Q: The target is the MD-2-related lipid-recognition domain-containing protein from Obtectomera.

Target sequence: MWARAILFIAFSVTVANSEYVRKKICKDVDSSLCVVHSVIVDPCRQGPSFCLIRPDKSYGMTINMTPKFSASKLKLAVYGDVAQDDSYSVMFRPPKDACDYLFCPMQAEERKLFDMNFSVDKRANGKFPLKVKLWNEEDESQACCFTFTVKAK

Starting nanobody, numbered sequentially along the chain: EVQLVESGGRLVRTGGSLRLSCAASGLTFSYGLMSWFRQAPGKEREVVADINIFDGITWHADFVKGRFTISRDNAKNTVYLQMNSLKPEDTAVYYCAREIFENGKVSYHWGQGTQVTVSS

A: All structures here, and all verdicts on whether binding rises, falls or holds, are computed rather than measured.

Q: Is it true that Asp50Glu, in the binder's CDR2, would leave binding unaffected?

A: No, predicted binding drops sharply. Asp50 forms a salt bridge with the target's Arg111, and with glutamate the binder cannot be placed reliably. The charge is unchanged, so the extra length is the likely problem. The starting design remains the baseline.

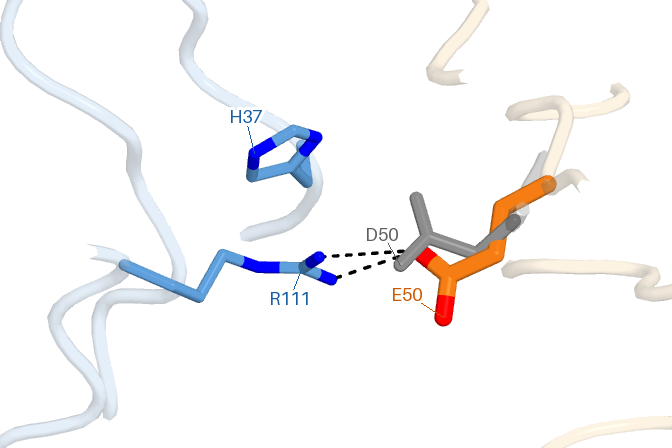
Asp50Glu beside target His37 and Arg111, with the old side chain gray, the new one orange and target residues blue. Only one of the repeated predictions is pictured each time, with dashes for its possible hydrogen bonds; some don't hold up in repeat predictions, and the text doesn't count them.

Q: If Leu33Phe were made in CDR1, would binding suffer?

A: Yes, it is predicted to suffer badly, so leucine stays. Leu33 rests against the target's His37, while the variant has no dependable binding geometry. An aromatic ring may be too bulky for that space.

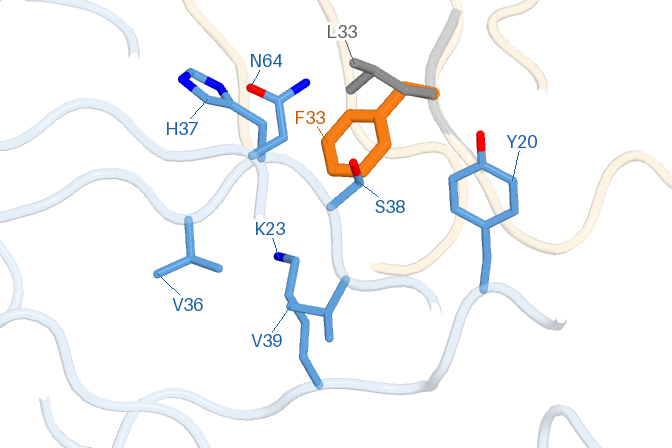
Leu33Phe laid onto the baseline's pose, near target Tyr20, His37 and Ser38.

Q: Would Ile57Trp in CDR2 with Ile100Trp in CDR3 count as affinity maturation?

A: No, the pair severely erodes predicted affinity and is dropped. Ile57 grazes the target's Lys23, Val35 and Val36, and Ile100 grazes its Tyr20. With both tryptophans, the complex becomes uncertain. A light contact need not mean spare room, though either edit could be responsible.

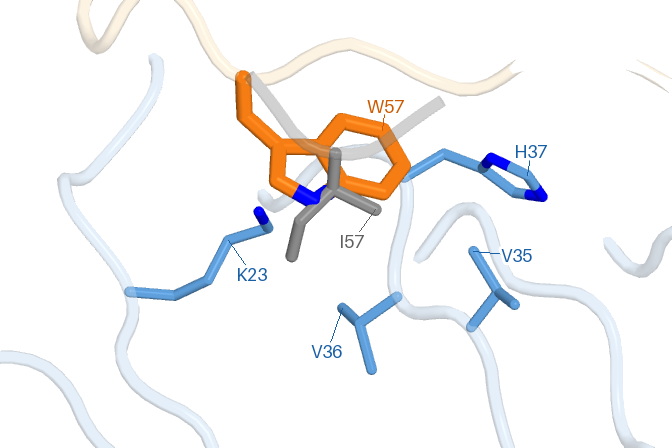
Ile57Trp with target Lys23, Val35, Val36 and His37.

Q: Would Gly32Ala in CDR1, together with Asp50Pro, leave binding as it is?

A: No, computed binding falls steeply, and the baseline stands. Gly32 brushes the target's Tyr20, whereas Ala32 has no lasting contact. Pro50 gives up the Arg111 salt bridge and only skims target Val35. The binder shifts, bringing Phe54 against target Val21, with a backbone hydrogen bond to Arg22, and Ile57 against target Lys23. Its framework Lys65 also escapes the like charge of target Lys68. However, Trp59 leaves target His37, and Glu99 loses its backbone hydrogen bond to target Tyr20. The losses apparently outweigh the gains.

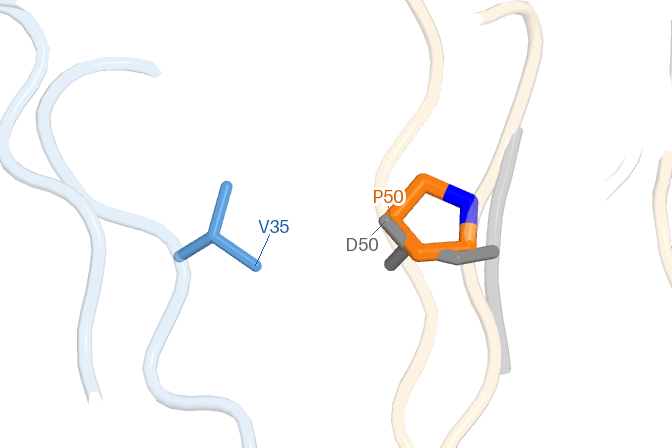
Asp50Pro near target Val35, with the old binder laid onto the new pose.

Q: If Ile57Leu were combined with Phe101Leu in CDR3, would binding suffer?

A: Yes, a large loss is predicted, and neither is kept. Phe101 lies against the target's Ser18, Ile40 and Asp42, while Ile57 makes only glancing contacts. No convincing complex emerges for the variant. Leucine may cover that patch less well than a flat ring, but the altered branching at 57 could also matter.

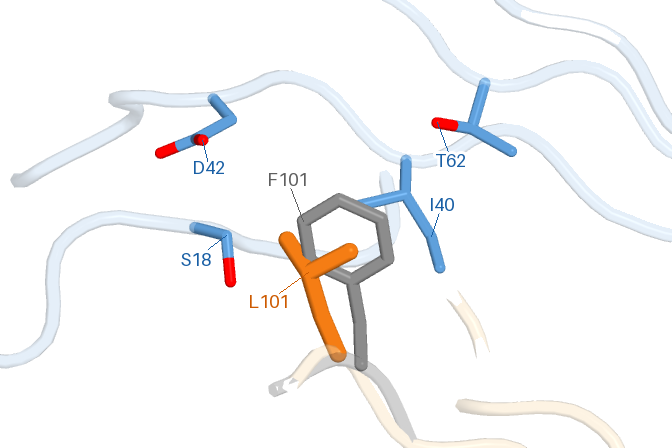
Phe101Leu with target Ser18, Ile40, Asp42 and Thr62.

Q: Would Gly32Asn with Phe101Pro be considered affinity-maturing?

A: No, modelled affinity is far lower, so the baseline holds. Asparagine adds a polar side chain near target Tyr20, while proline removes the aromatic ring from target Ile40 and constrains the CDR3 backbone. Either might hurt, and the new contacts are too uncertain to read.

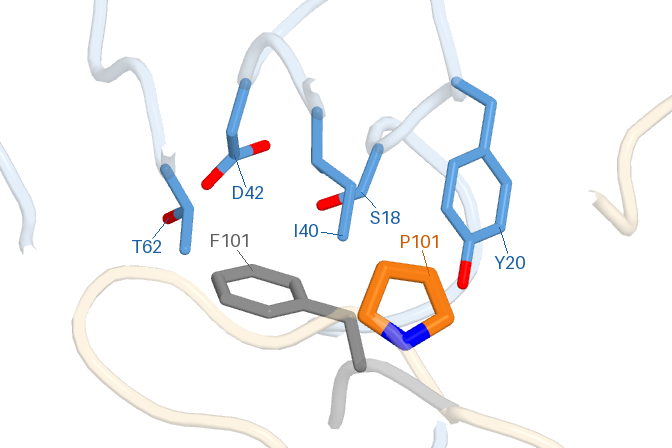
Phe101Pro with target Ser18, Tyr20, Ile40 and Asp42.

Q: Is it true that Ile100Val would leave binding unaffected?

A: No, predicted binding rises, and this variant becomes the baseline. Valine keeps isoleucine's branched shape with one carbon fewer. Both just brush the target's Tyr20, so the contacts at this position don't explain the gain.

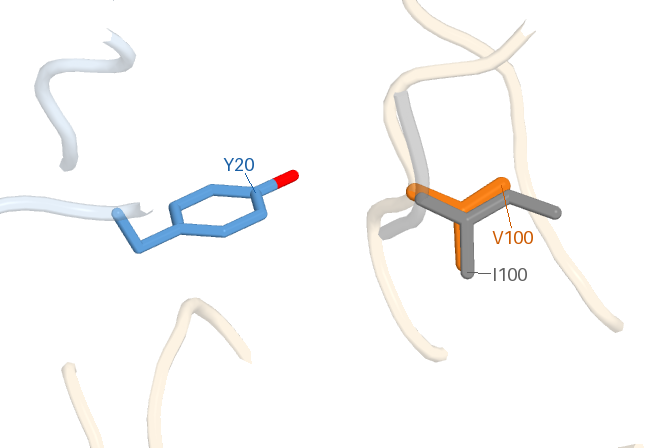
Ile100Val beside target Tyr20.

Q: If Phe54Asp and Ile57Asp were made in CDR2, would binding suffer?

A: Yes, it is expected to suffer greatly, and both are discarded. In the current baseline, Phe54 leans on the target's Arg22 and Ile57 on its Ile25. With the aspartates, the binder finds no clear placement. Although target Arg22 and Lys23 are positively charged, this loop may favor nonpolar contact over added negative charge.

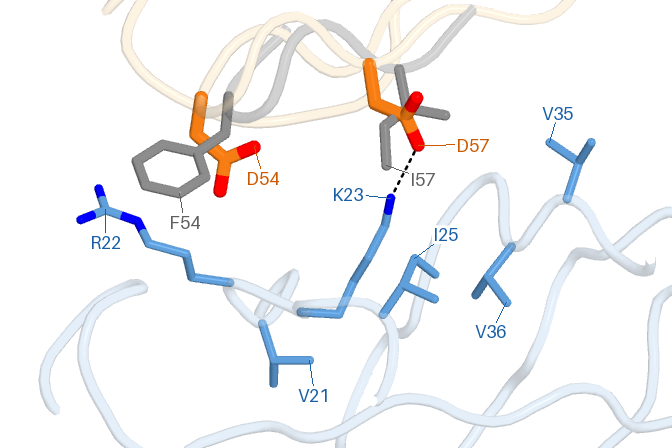
Phe54Asp and Ile57Asp with target Val21, Arg22, Lys23 and Ile25.

Q: Would Asp50Gln be an affinity-maturing edit?

A: No, it erodes predicted affinity heavily, so aspartate stays. Asp50 here both hydrogen-bonds to target His37 and pairs with target Arg111. Glutamine, longer and neutral, yields no trustworthy complex. Taken with the glutamate variant, this suggests that the site needs a short side chain, probably a charged one.

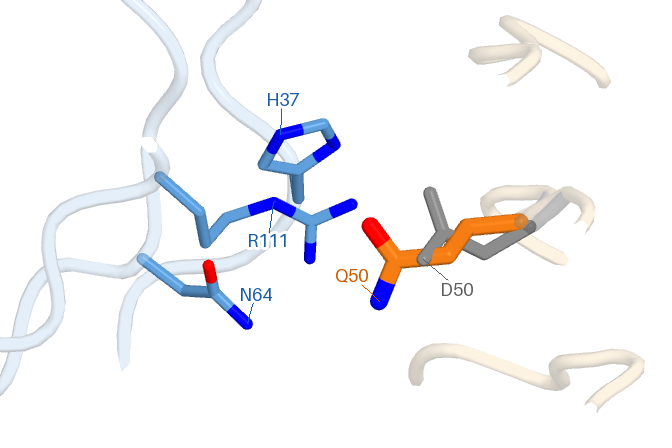
Asp50Gln laid onto the baseline's pose, with target His37, Asn64 and Arg111.

Q: Would binding be unaffected by Phe54Gly together with Phe101Tyr?

A: No, computed binding improves, and both edits enter the baseline. Gly54 gives up the ring's contact with target Arg22 and finds no stable partner. Tyr101 still covers the target's Ile40 and Asp42, meets Glu19 in place of Ser18, and adds a hydrogen bond to Asp42. A hydroxyl suits a neighboring carboxylate, but this variant alone cannot divide the credit.

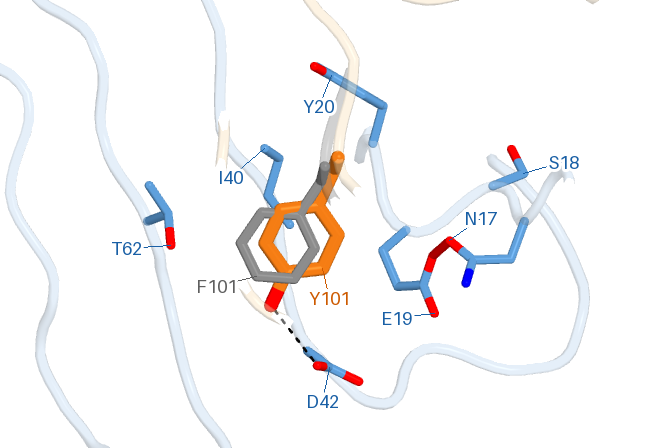
Phe101Tyr with target Ser18, Glu19, Ile40 and Asp42.

Q: If Gly54Phe were then made alone, would binding suffer?

A: Yes, predicted binding is much weaker, so the baseline keeps Gly54. The restored ring lies against target Arg22 again, where glycine has no persistent contact, so the contacts don't account for the loss. In this setting, touching more of the target is no advantage.

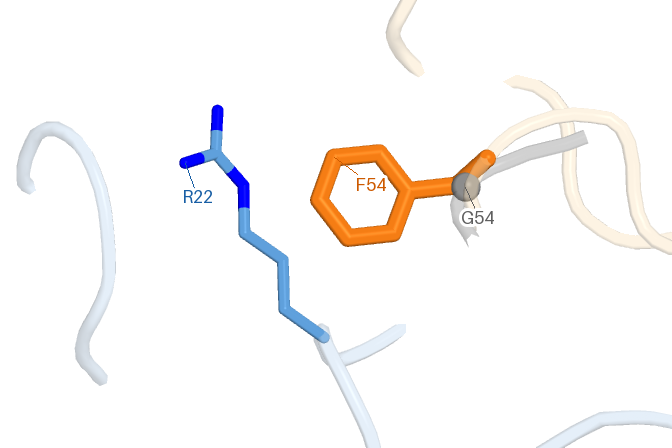
Gly54Phe beside target Arg22.

Q: Would Trp59Ile in CDR2 with Val106Ser in CDR3 mature affinity?

A: No, expected affinity falls a long way, and neither is carried forward. Trp59 spans Val35, His37 and Thr66 on the target's strands, and Val106 sits against its Leu113. The variant's position on the target is unresolved. Both edits remove nonpolar surface, which plausibly loosens the fit at either patch.

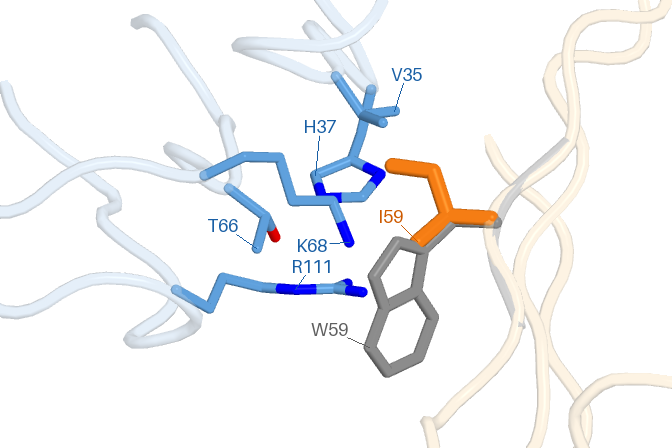
Trp59Ile laid onto the baseline's pose, with target Val35, His37 and Thr66.

Q: Is it true that Gly32Pro with Gly54Phe would leave binding unchanged?

A: No, binding is predicted to rise, and the pair joins the baseline. Pro32 presses against target Tyr20, which glycine only grazes, and Phe54 now reaches across the target's Tyr20, Val21 and Arg22. The binder's Ser30 gains a backbone hydrogen bond to target Ser18 and its Leu33 meets target Ser38, while Glu99 loses its backbone bond to Tyr20. Since Gly54Phe alone does so poorly, proline makes the difference, perhaps by stiffening CDR1 in a shape that lets the ring settle.

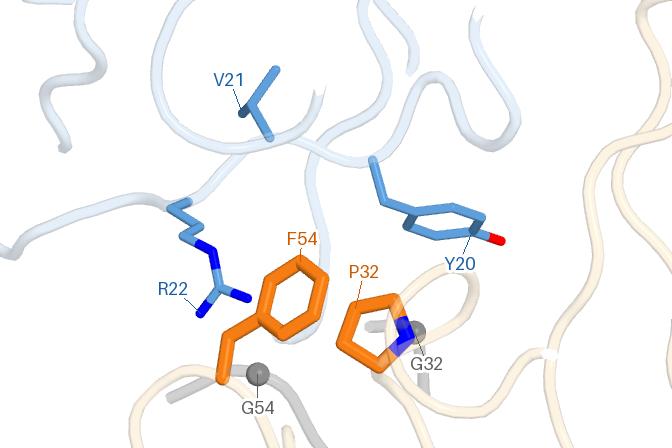
Gly32Pro and Gly54Phe with target Tyr20, Val21 and Arg22.

Q: If Leu33Thr and Ile57Val were made, would binding suffer?

A: Yes, modelled binding suffers severely, and the baseline is unchanged. Leu33 fits against the target's His37 and Ser38, and Ile57 against its Ile25. The smaller replacements may fall short of those partners, although there is no reliable arrangement to confirm that.

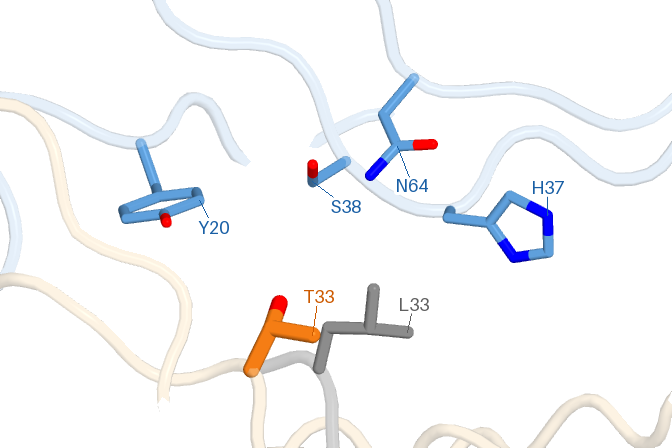
Leu33Thr with target Tyr20, His37, Ser38 and Asn64.

Q: Would Asn52Glu with Phe54Gln, both in CDR2, be considered affinity-maturing?

A: No, they erode computed affinity sharply and are set aside. Asn52 hydrogen-bonds to the backbone of target His37, and Phe54 covers the target's Tyr20 to Arg22. The variant cannot be positioned with any certainty. Glutamate is longer and lacks asparagine's hydrogen-bond donor, while glutamine lacks an aromatic face, so either contact could be lost.

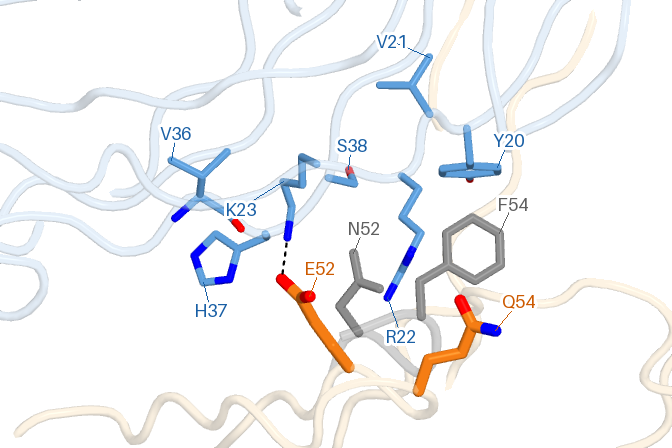
Asn52Glu and Phe54Gln with target Tyr20, Val21, Arg22 and His37.

Q: Would Asp50Gly with Trp59Glu leave binding unaffected?

A: No, predicted binding drops greatly, and the baseline stays. Asp50 pairs with target Arg111, and Trp59 now lies against that arginine as well as Val35, His37 and Thr66. No credible binding mode appears for the variant. A carboxylate at 59 seemingly cannot make up for removing both the aspartate and the broad ring.

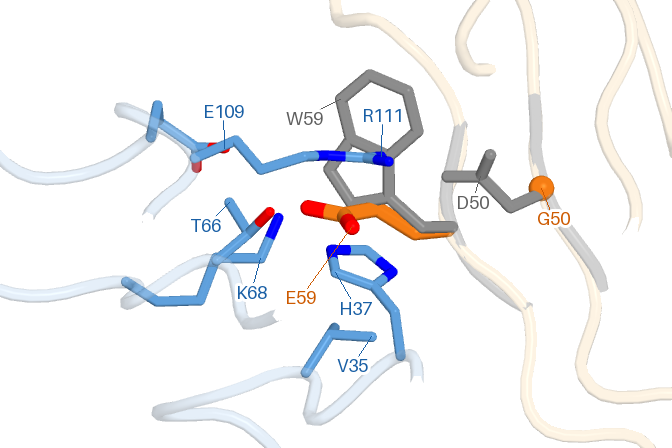
Asp50Gly and Trp59Glu laid onto the baseline's pose, with target Val35, His37, Thr66 and Arg111.

Q: Which design ranks highest overall?

A: The variant carrying Gly32Pro, Ile100Val and Phe101Tyr, with Phe54 as in the starting sequence. It is predicted to bind far better than the start, and its interface is modelled with confidence.

Its sequence: EVQLVESGGRLVRTGGSLRLSCAASGLTFSYPLMSWFRQAPGKEREVVADINIFDGITWHADFVKGRFTISRDNAKNTVYLQMNSLKPEDTAVYYCAREVYENGKVSYHWGQGTQVTVSS

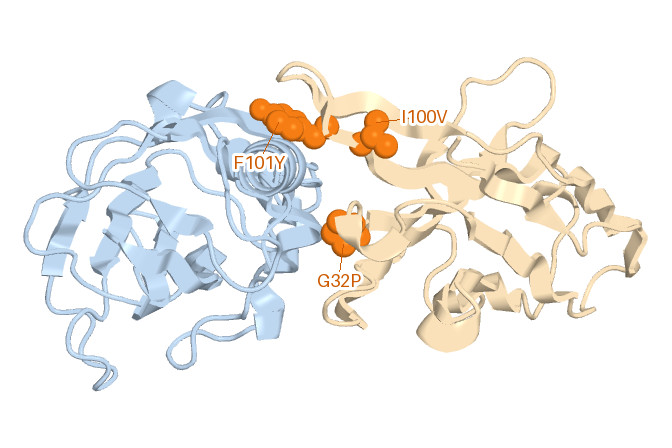
The whole final complex, with the target pale blue, the binder pale orange and the side chains that differ from the start as orange spheres.

Q: What does this target want from a binder?

A: Around the target's His37 and Arg111, the predictions favor a short acid at binder position 50, leucine at 33, asparagine at 52 for the backbone hydrogen bond, and a broad ring at 59. Along the target's loop from Tyr20 to Ile25, they favor Pro32 and Phe54 together, with Tyr31 against Tyr20, Asp55 paired with Lys23, and Ile57 against Ile25.

In CDR3, the favored design has Glu99 hydrogen-bonding to target Tyr20, Ser38 and Asn64, a compact valine at 100, a tyrosine at 101 that covers target Ile40 and bonds to Asp42, and nonpolar Val106 against target Leu113. Support for positions 52, 57, 59, 101 and 106 comes from paired edits, and for 31, 55 and 99 from modelled contacts alone. The framework's Asp62 and Lys65 sit near like charges, target Glu109 and Lys68, at an untested cost.

The predictions argue against replacing Asp50, putting a ring at 33, combining Phe54 with Tyr101 without Pro32, placing tryptophans at both 57 and 100, or trading the nonpolar contacts for charged or small polar side chains.